How can a small protein grip a surface where greasy groups lie among charged ones? This site on a bacterial YdhG-like domain-containing protein mixes methionines and aromatic rings with arginines and glutamates, and covering it means displacing water from both kinds.

The target sequence: MSKSQNPSKSDQTTEGFTDAERAAMRERARELKATRRGSRMDKTDGESTVLKKIAEMQEPDRSMAERLHAIIKASAPTLSPKTWYGMPAYANQEGKVVCFFQAAQKFGTRYATLGFTDAAKLDEEAMWPVAFALKELGPVEESRISALVKRAASTV

The starting minibinder, 84 residues long: MSFKEEFLKIVLENGEEILEKYGDKAEDLVKVALNILEEFLDDSKKLSVLSKISSKPFFSSAELREDLKKLLLEVVEVVDEVEN

Co-folded model of the target and the binder:
Amino acid sequence: MSKSQNPSKSDQTTEGFTDAERAAMRERARELKATRRGSRMDKTDGESTVLKKIAEMQEPDRSMAERLHAIIKASAPTLSPKTWYGMPAYANQEGKVVCFFQAAQKFGTRYATLGFTDAAKLDEEAMWPVAFALKELGPVEESRISALVKRAASTV
Amino acid sequence: MSFKEEFLKIVLENGEEILEKYGDKAEDLVKVALNILEEFLDDSKKLSVLSKISSKPFFSSAELREDLKKLLLEVVEVVDEVEN
């Protein structure tokens, strides 16, 4: 009846941020530094940076992120791809992220997430979506997402 | 409660410690760290999705203020590592 080992997986490290959250903040700090240090017109294509992050993902996250990227480009061409906390994200002309894709594997979650920020123009009366859990993308899901992203990116 | 207000209080209360460790960099490091923390924890419904990968909500801790200080200093350290 002896316990020779505790579970090695900790869901908390002394009441601070998790390892995944710390890594995301590290990515954010790099993103912010690149913006400041790149003020000499070092503004590389945000799409290529996003595509690199997508290529690093494992399945099914990678295939979903690739498809979402294509859908968002087609549905909301006014949004600019960029990384945000190391995630694929899509910003309006003011530079504010409107929506983003959170990979399940990278963050250790049961599902990936398509999230919308306060910059998304999705407000309806008393209730509207701010995030969806994604496990797979079929034609029905893709059609719904296309319509949602178009609304989220609208200027009115 | 606004996390921005709480973090500003923490900066004021711990200013000597921060200045002692980071010197002339302290103000810039803290500004960037506060920006990240505010974005990550407060006023971002989307970052609440990120926080759900943590199985323990630190907002329920009886030592919330000390936990927030620890988080701020962690982010300041991360920013310092990236920038220097």
């Amino acid at each position: 009846m002896s316990k020779s080992q505790n579970p090695s997986k900790s869901d908390q490290t002394t009441e601070g941020f998790t390892d995944a959250e710390r890594a995301a903040m590290r990515e954010r700090a790099r993103e912010l530094k690149a913006t400041r240090r790149g003020s000499r017109m070092d503004k590389t294509d945000g799409e290529s940076t996003v595509l690199k992050k997508i290529a690093e993902m494992q399945e099914p996250d990678r295939s979903m992120a690739e498809r979402l990227h294509a859908i968002i480009k087609a549905s909301a061409p006014t949004l600019s791809p960029k990384t945000w906390y190391g995630m694929p994200a899509y910003a309006n002309q003011e530079g504010k992220v409107v929506c983003f894709f959170q990979a399940a594997q990278k963050f250790g979650t049961r599902y990936a997430t398509l999230g919308f920020t306060d910059a998304a123009k999705l407000d309806e009366e008393a209730m509207w979506p701010v995030a969806f859990a994604l496990k797979e993308l079929g034609p029905v899901e893709e059609s719904r997402i296309s319509a949602l992203v178009k609304r989220a990116a609208s200027t009115v | 409660m606004s996390f921005k207000e709480e973090f500003l209080k923490i900066v004021l209360e711990n200013g000597e410690e921060i200045l002692e460790k980071y010197g002339d960099k302290a103000e810039d490091l803290v500004k960037v760290a506060l920006n990240i923390l505010e974005e990550f924890l407060d006023d971002s419904k989307k970052l609440s999705v990120l926080s759900k990968i943590s199985s323990k909500p630190f907002f329920s801790s009886a030592e919330l203020r000390e936990d927030l200080k620890k988080l701020l200093l962690e982010v300041v350290e991360v920013v310092d590592e990236v920038e220097n």

Every complex here is modelled, so structures and outcomes alike are predictions rather than measurements. Each variant mutates the running best, initially the starting binder.

Ser51Phe replaces a binder loop serine that only grazes target Glu21. For binding, keep or toss?

Prediction: Toss; modelled binding worsens. No reliable pose emerges, so contacts cannot explain the loss, though the ring may be too bulky here.

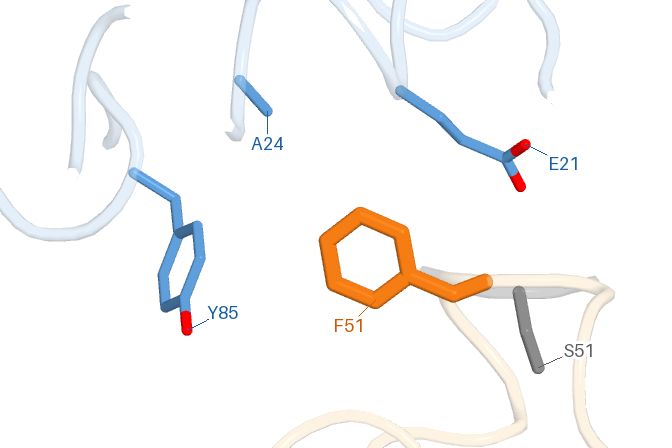
Ser51Phe is shown near target Glu21, Ala24 and Tyr85, with the old side chain gray, the new one orange and target residues blue. Throughout, dashed lines are the polar contacts of just the one model drawn; only those that persist from model to model count as bonds in the text.

Glu39Met removes a helix 2 carboxylate that forms a salt bridge with target Arg28 and hydrogen bonds with Trp84 and Tyr85. Is the effect on affinity positive, negative, or null?

Prediction: Strongly negative, with no dependable pose. Methionine cannot replace those polar bonds, which may matter in this starting interface.

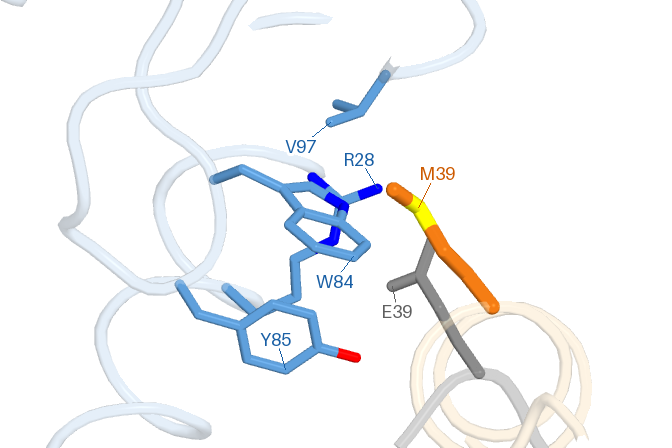
Glu39Met is laid onto the earlier pose beside target Arg28, Trp84 and Tyr85.

Val49Lys/Leu50Lys/Leu71Phe alters the loop and helix 3. Binder Val49 brushes target Gln102 and Thr113, Leu50 rests on target Met87, Gln102 and Phe107, and Leu71 meets target Gly16 and Phe17. How would binding shift?

Prediction: It would likely weaken greatly, and the pose is uncertain. Charging Leu50's largely nonpolar contact is a plausible cause, but no mutation is isolated.

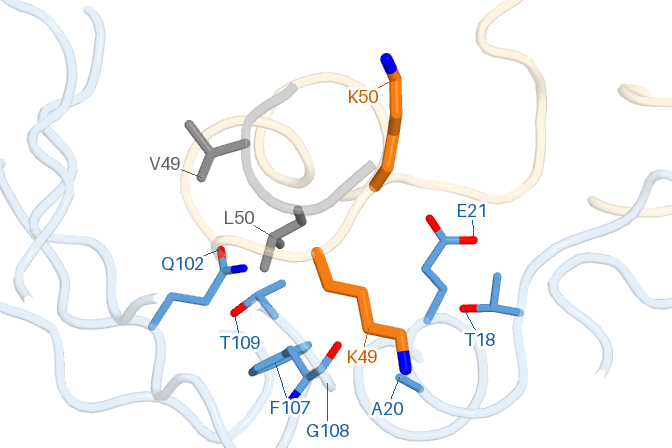
Val49Lys/Leu50Lys is laid onto the earlier pose near target Glu21, Gln102 and Phe107.

Glu39Met/Phe40Trp removes the bridge to target Arg28 and enlarges a ring seated among target Phe17, Glu21, Met25 and Tyr85. Claim: this variant binds better than the running best. Agree or disagree?

Prediction: Disagree; computed binding is far worse, without a credible pose. Glu39Met is already damaging alone, so tryptophan's share is unknown.

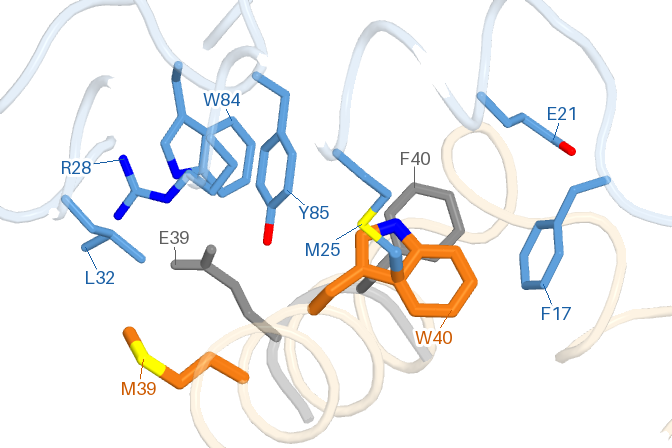
Glu39Met/Phe40Trp appears with target Phe17, Met25, Arg28 and Tyr85.

Asn35Glu/Asp43Ile/Val78Ile spans helices 2 and 3. Binder Asn35 skims target Leu32, Asp43 has no steady partner, and Val78 leans on target Arg26. Keep or toss?

Prediction: Keep; modelled binding improves, making this the running best. The pose shifts, with Glu35 against target Leu32, Ile43 on target Trp84 and Tyr85, and Ile78 across target Arg22, Met25 and Arg26. Added nonpolar burial probably helps, though the credit cannot be divided.

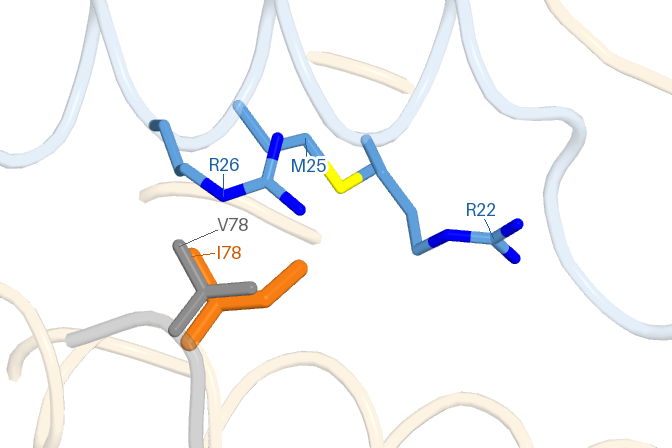
Val78Ile is shown with target Arg22, Met25 and Arg26.

Ile36Asp/Lys46His/Val49Ile changes helix 2 and the loop. Binder Ile36 nestles among target Met25, Arg28, Ala29 and Leu32, Lys46 lies loosely by target Phe116, Thr117, Asp118 and Val130, and Val49 now meets target Phe107. Is the effect on affinity positive, negative, or null?

Prediction: Strongly negative. The binder finds no convincing placement. Burying aspartate at position 36 is a suspect, although the other mutations could contribute.

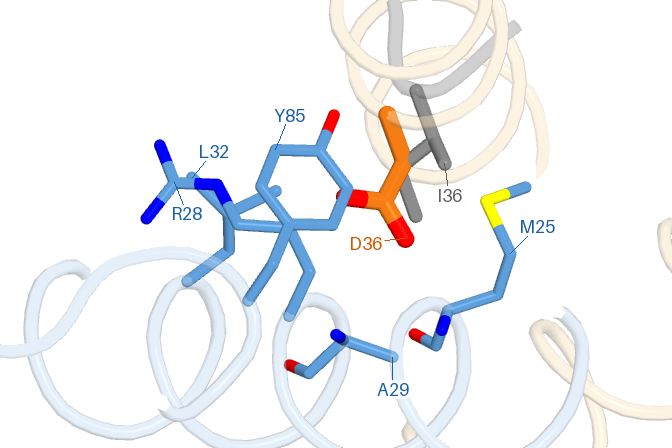
Ile36Asp appears among target Met25, Arg28, Ala29 and Leu32.

Lys46Ile removes a helix 2 charge from the fringe of target Phe116, Thr117, Asp118 and Val130. How would binding shift?

Prediction: It would probably not shift, and Lys46 stays. Ile46 reaches target Phe100 and Ala131, but this packing may only offset the loss of a positive charge near target Asp118.

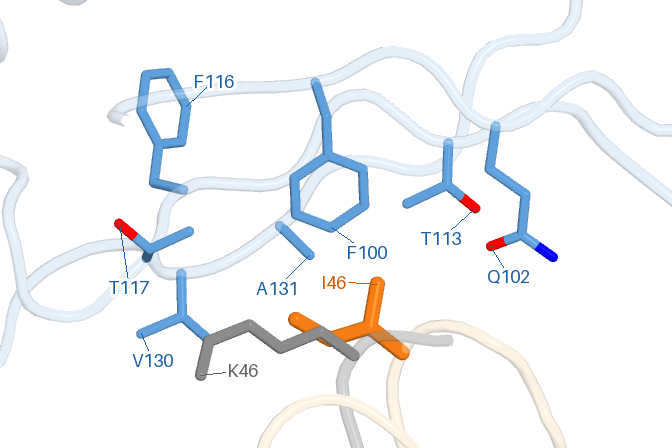
Lys46Ile is shown near target Phe100, Phe116, Val130 and Ala131.

Phe40Ile/Glu83Ser replaces the ring touching target Phe17, Glu21, Met25 and Tyr85, and the glutamate paired with target Arg36. Claim: this variant outbinds the running best. Agree or disagree?

Prediction: Disagree; it is expected to bind far worse. Ile40 retains only target Met25 and Tyr85, Ser83 loses the salt bridge, and neighboring helix 2 contacts loosen. The ring may brace that helix, but either mutation could be costly.

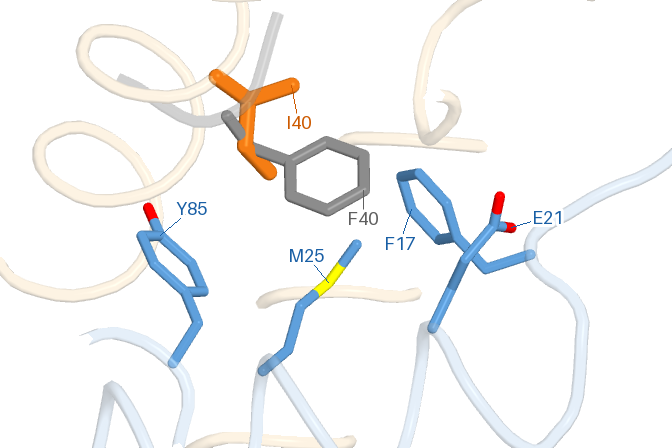
Phe40Ile appears with target Phe17, Glu21, Met25 and Tyr85.

Ile36Asp, now alone, puts a carboxylate where isoleucine contacts target Met25, Arg28, Ala29 and Leu32. Keep or toss?

Prediction: Toss; computed binding worsens sharply, with no trustworthy pose. This mutation suffices for a large loss, probably because nearby target Arg28 cannot repay the lost packing and the cost of stripping water from aspartate.

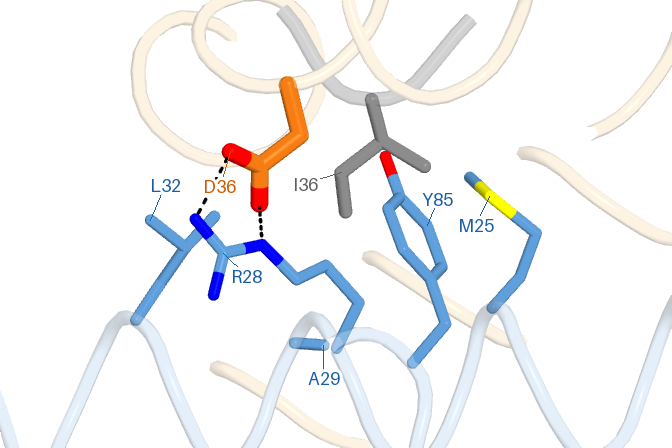
Ile36Asp is shown beside target Met25, Arg28, Leu32 and Tyr85.

Leu47Tyr/Leu50Phe exchanges two leucines for aromatics. Binder Leu47 in helix 2 rests on target Phe100, while Leu50 in the loop now only grazes target Glu21. Is the effect on affinity positive, negative, or null?

Prediction: Positive, and both mutations carry forward. Tyr47 covers target Phe100, Phe116, Thr117 and Val130. Phe50 meets target Glu21, Tyr85, Met87 and Phe107, with a backbone hydrogen bond to target Gln102. The rings seem to fill space the leucines leave open, though neither is tested alone.

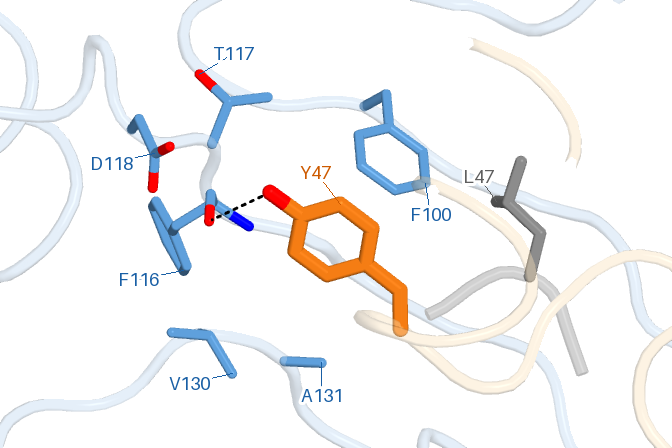
Leu47Tyr appears near target Phe100, Phe116 and Val130, with the old binder laid onto the new pose.

Val82Asp changes a helix 3 residue that lies against target Ala29 and Arg30 and makes a backbone hydrogen bond to target Lys33. How would binding shift?

Prediction: It would likely weaken. Asp82 merely brushes target Lys33, and binder Val75 leaves target Met25. Despite the positive charges nearby, nonpolar packing appears more useful here than an acid.

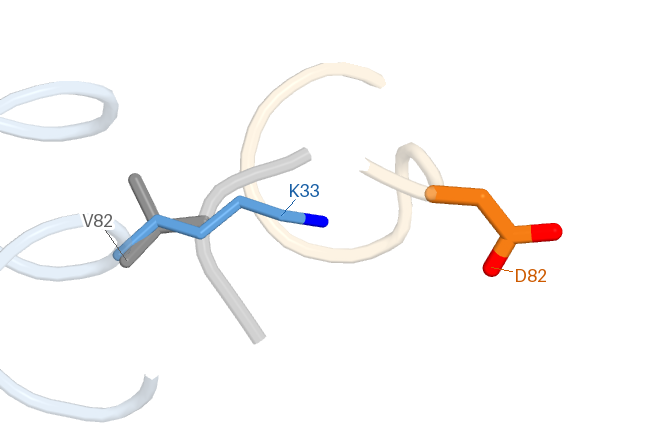
Val82Asp appears beside target Lys33, with the old binder laid onto the new pose.

Val49Phe enlarges a loop residue now resting on target Gln102 and Thr113. Claim: this variant is a better binder than the running best. Agree or disagree?

Prediction: Disagree; modelled binding is about equal, so Val49 stays. Phe49 contacts target Met87, Gln102 and Phe107, but binder Tyr47 loses target Phe116 and binder Phe50 loses target Tyr85. Neighboring rings may be competing for room.

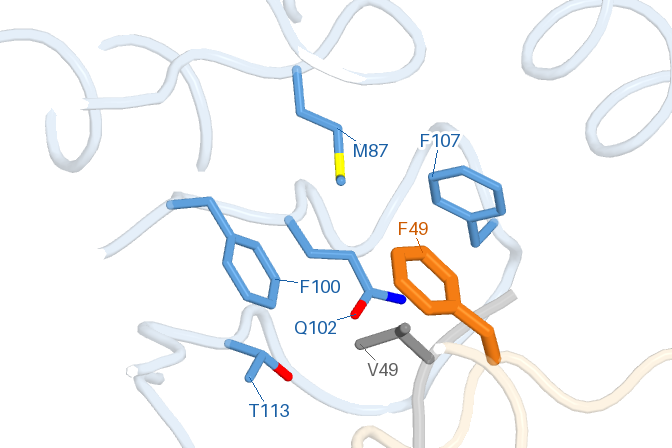
Val49Phe is shown with target Met87, Gln102, Phe107 and Thr113.

Asp67Lys/Ile78Val reverses a helix 3 charge beside target Thr14 and shortens a side chain on target Met25 and Arg26. Keep or toss?

Prediction: Either; computed binding is essentially unaffected, and the running best stands. Lys67 hardly reaches the target, Val78 touches target Arg22, Met25 and Arg26, and binder Glu81 pairs with that Arg22. Valine seems adequate, unless opposing effects cancel.

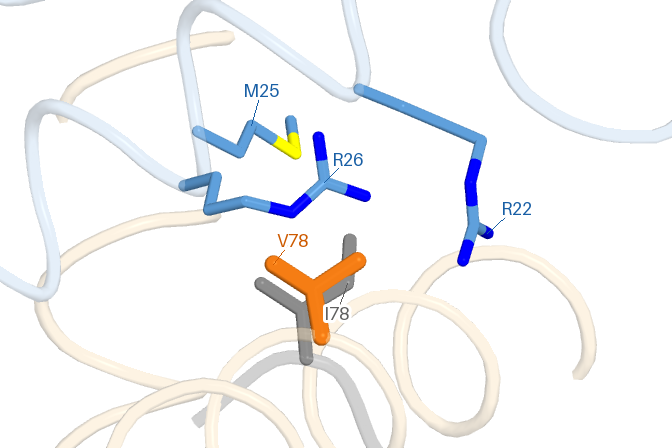
Ile78Val appears with target Arg22, Met25 and Arg26.

Leu64Asn puts a polar amide at a helix 3 position with no lasting target contact. Is the effect on affinity positive, negative, or null?

Prediction: Positive, and this becomes the running best. Asn64 also lacks a steady target partner, while binder Ile53 replaces Phe50 against target Glu21. These contacts do not explain the gain.

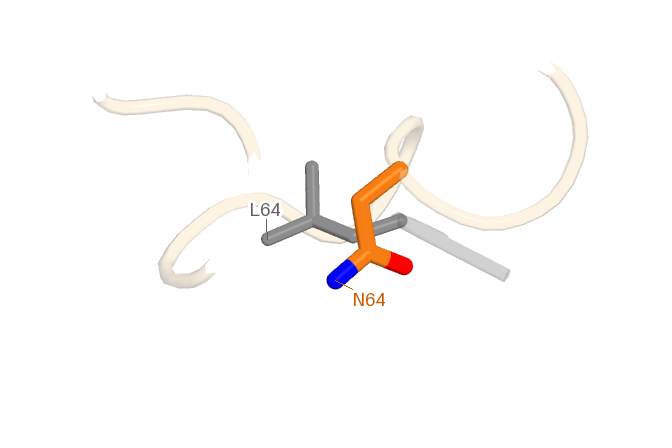
Leu64Asn is shown with no target residue close enough to draw.

Ile36Thr puts a smaller, hydroxyl-bearing side chain where isoleucine meets target Met25, Arg28, Ala29 and Leu32. How would binding shift?

Prediction: It would likely weaken greatly. Thr36 keeps only its contact with target Arg28 and the backbone hydrogen bond to target Tyr85. Since neutral threonine suffers as aspartate does, the position apparently needs hydrophobic bulk, and avoiding charge is not enough.

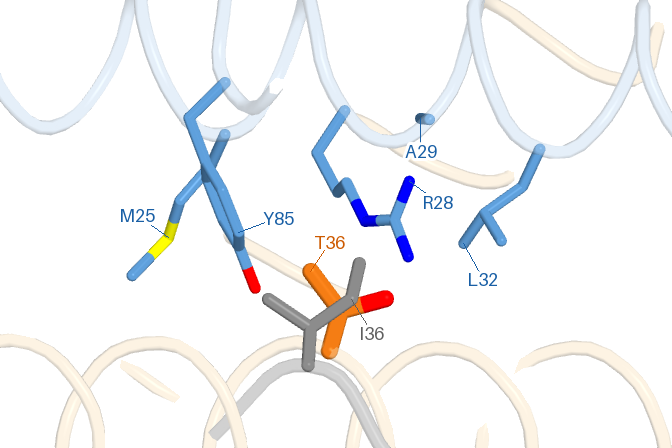
Ile36Thr appears among target Met25, Arg28, Ala29, Leu32 and Tyr85.

Glu39Ile/Val49Asn/Lys52Gln alters helix 2 and the loop. Binder Glu39 bonds with target Arg28 and Tyr85, Val49 contacts target Gln102 and Thr113, and Lys52 touches target Thr18 and hydrogen bonds to the backbone of target Asp11. Claim: this variant binds better than the running best. Agree or disagree?

Prediction: Disagree; expected binding is about equal, and nothing carries forward. Ile39 still lies on target Tyr85, Asn49 meets target Tyr111, and Gln52 keeps target Thr18 while adding a backbone hydrogen bond to target Glu21. Given Glu39Met's earlier cost, the salt bridge's importance may depend on the replacement, the accompanying mutations or the surrounding interface.

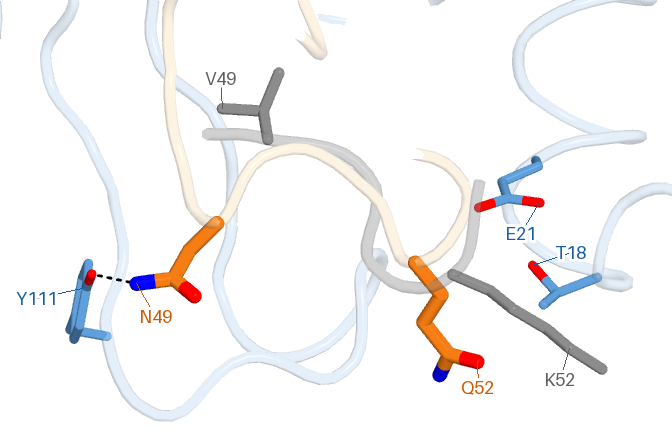
Val49Asn/Lys52Gln appears near target Thr18, Glu21 and Tyr111, with the old binder laid onto the new pose.

Tyr47Glu substitutes an acid for the ring lying on target Phe100, Phe116 and Val130. Keep or toss?

Prediction: Toss; modelled binding worsens. Glu47 makes only glancing contacts, and binder Phe50 loses its backbone bond to target Gln102. A carboxylate probably suits neither this greasy patch nor nearby target Asp118.

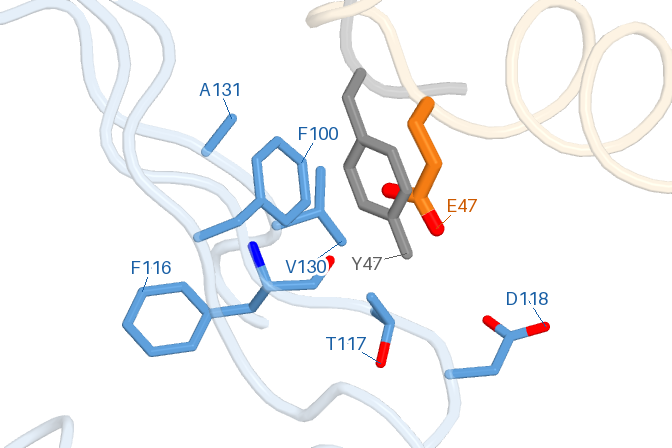
Tyr47Glu is shown with target Phe100, Phe116, Asp118 and Val130.

The best design overall carries Asn35Glu/Asp43Ile/Leu47Tyr/Leu50Phe/Leu64Asn/Val78Ile. It has a confidently modelled interface and is predicted to bind far better than the start.

Its sequence: MSFKEEFLKIVLENGEEILEKYGDKAEDLVKVALEILEEFLDISKKYSVFSKISSKPFFSSAENREDLKKLLLEVVEIVDEVEN

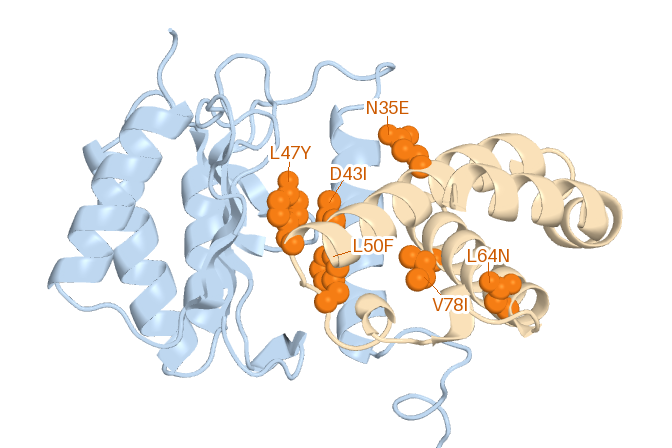
The final complex shows the target in pale blue and the binder in pale orange, with side chains that differ from the start as orange spheres.

The predictions favor a hydrophobic face on binder helix 2: Ile36 against target Met25, Ala29 and Leu32, Phe40 among target Phe17, Met25 and Tyr85, Ile43 on target Trp84 and Tyr85, and Tyr47 over target Phe100, Phe116 and Val130. They also favor an aromatic at loop position 50, facing target Met87 and Phe107, and branched nonpolar residues at binder positions 78 and 82 along the target helix. Support is most direct for positions 36, 47 and 82, each mutated alone.

Around this core, the favored design pairs binder Glu39, Lys46, Glu74 and Glu83 with target Arg28, Asp118, Arg22 and Arg36, respectively, and retains Asn64 for its unexplained benefit. Binder positions 46 and 49 tolerate some change, but extra packing there brings no predicted gain. The predictions argue against small polar residues at 36, acids at 47 or 82, and methionine at 39 in the starting interface, and they suggest caution in replacing Phe40.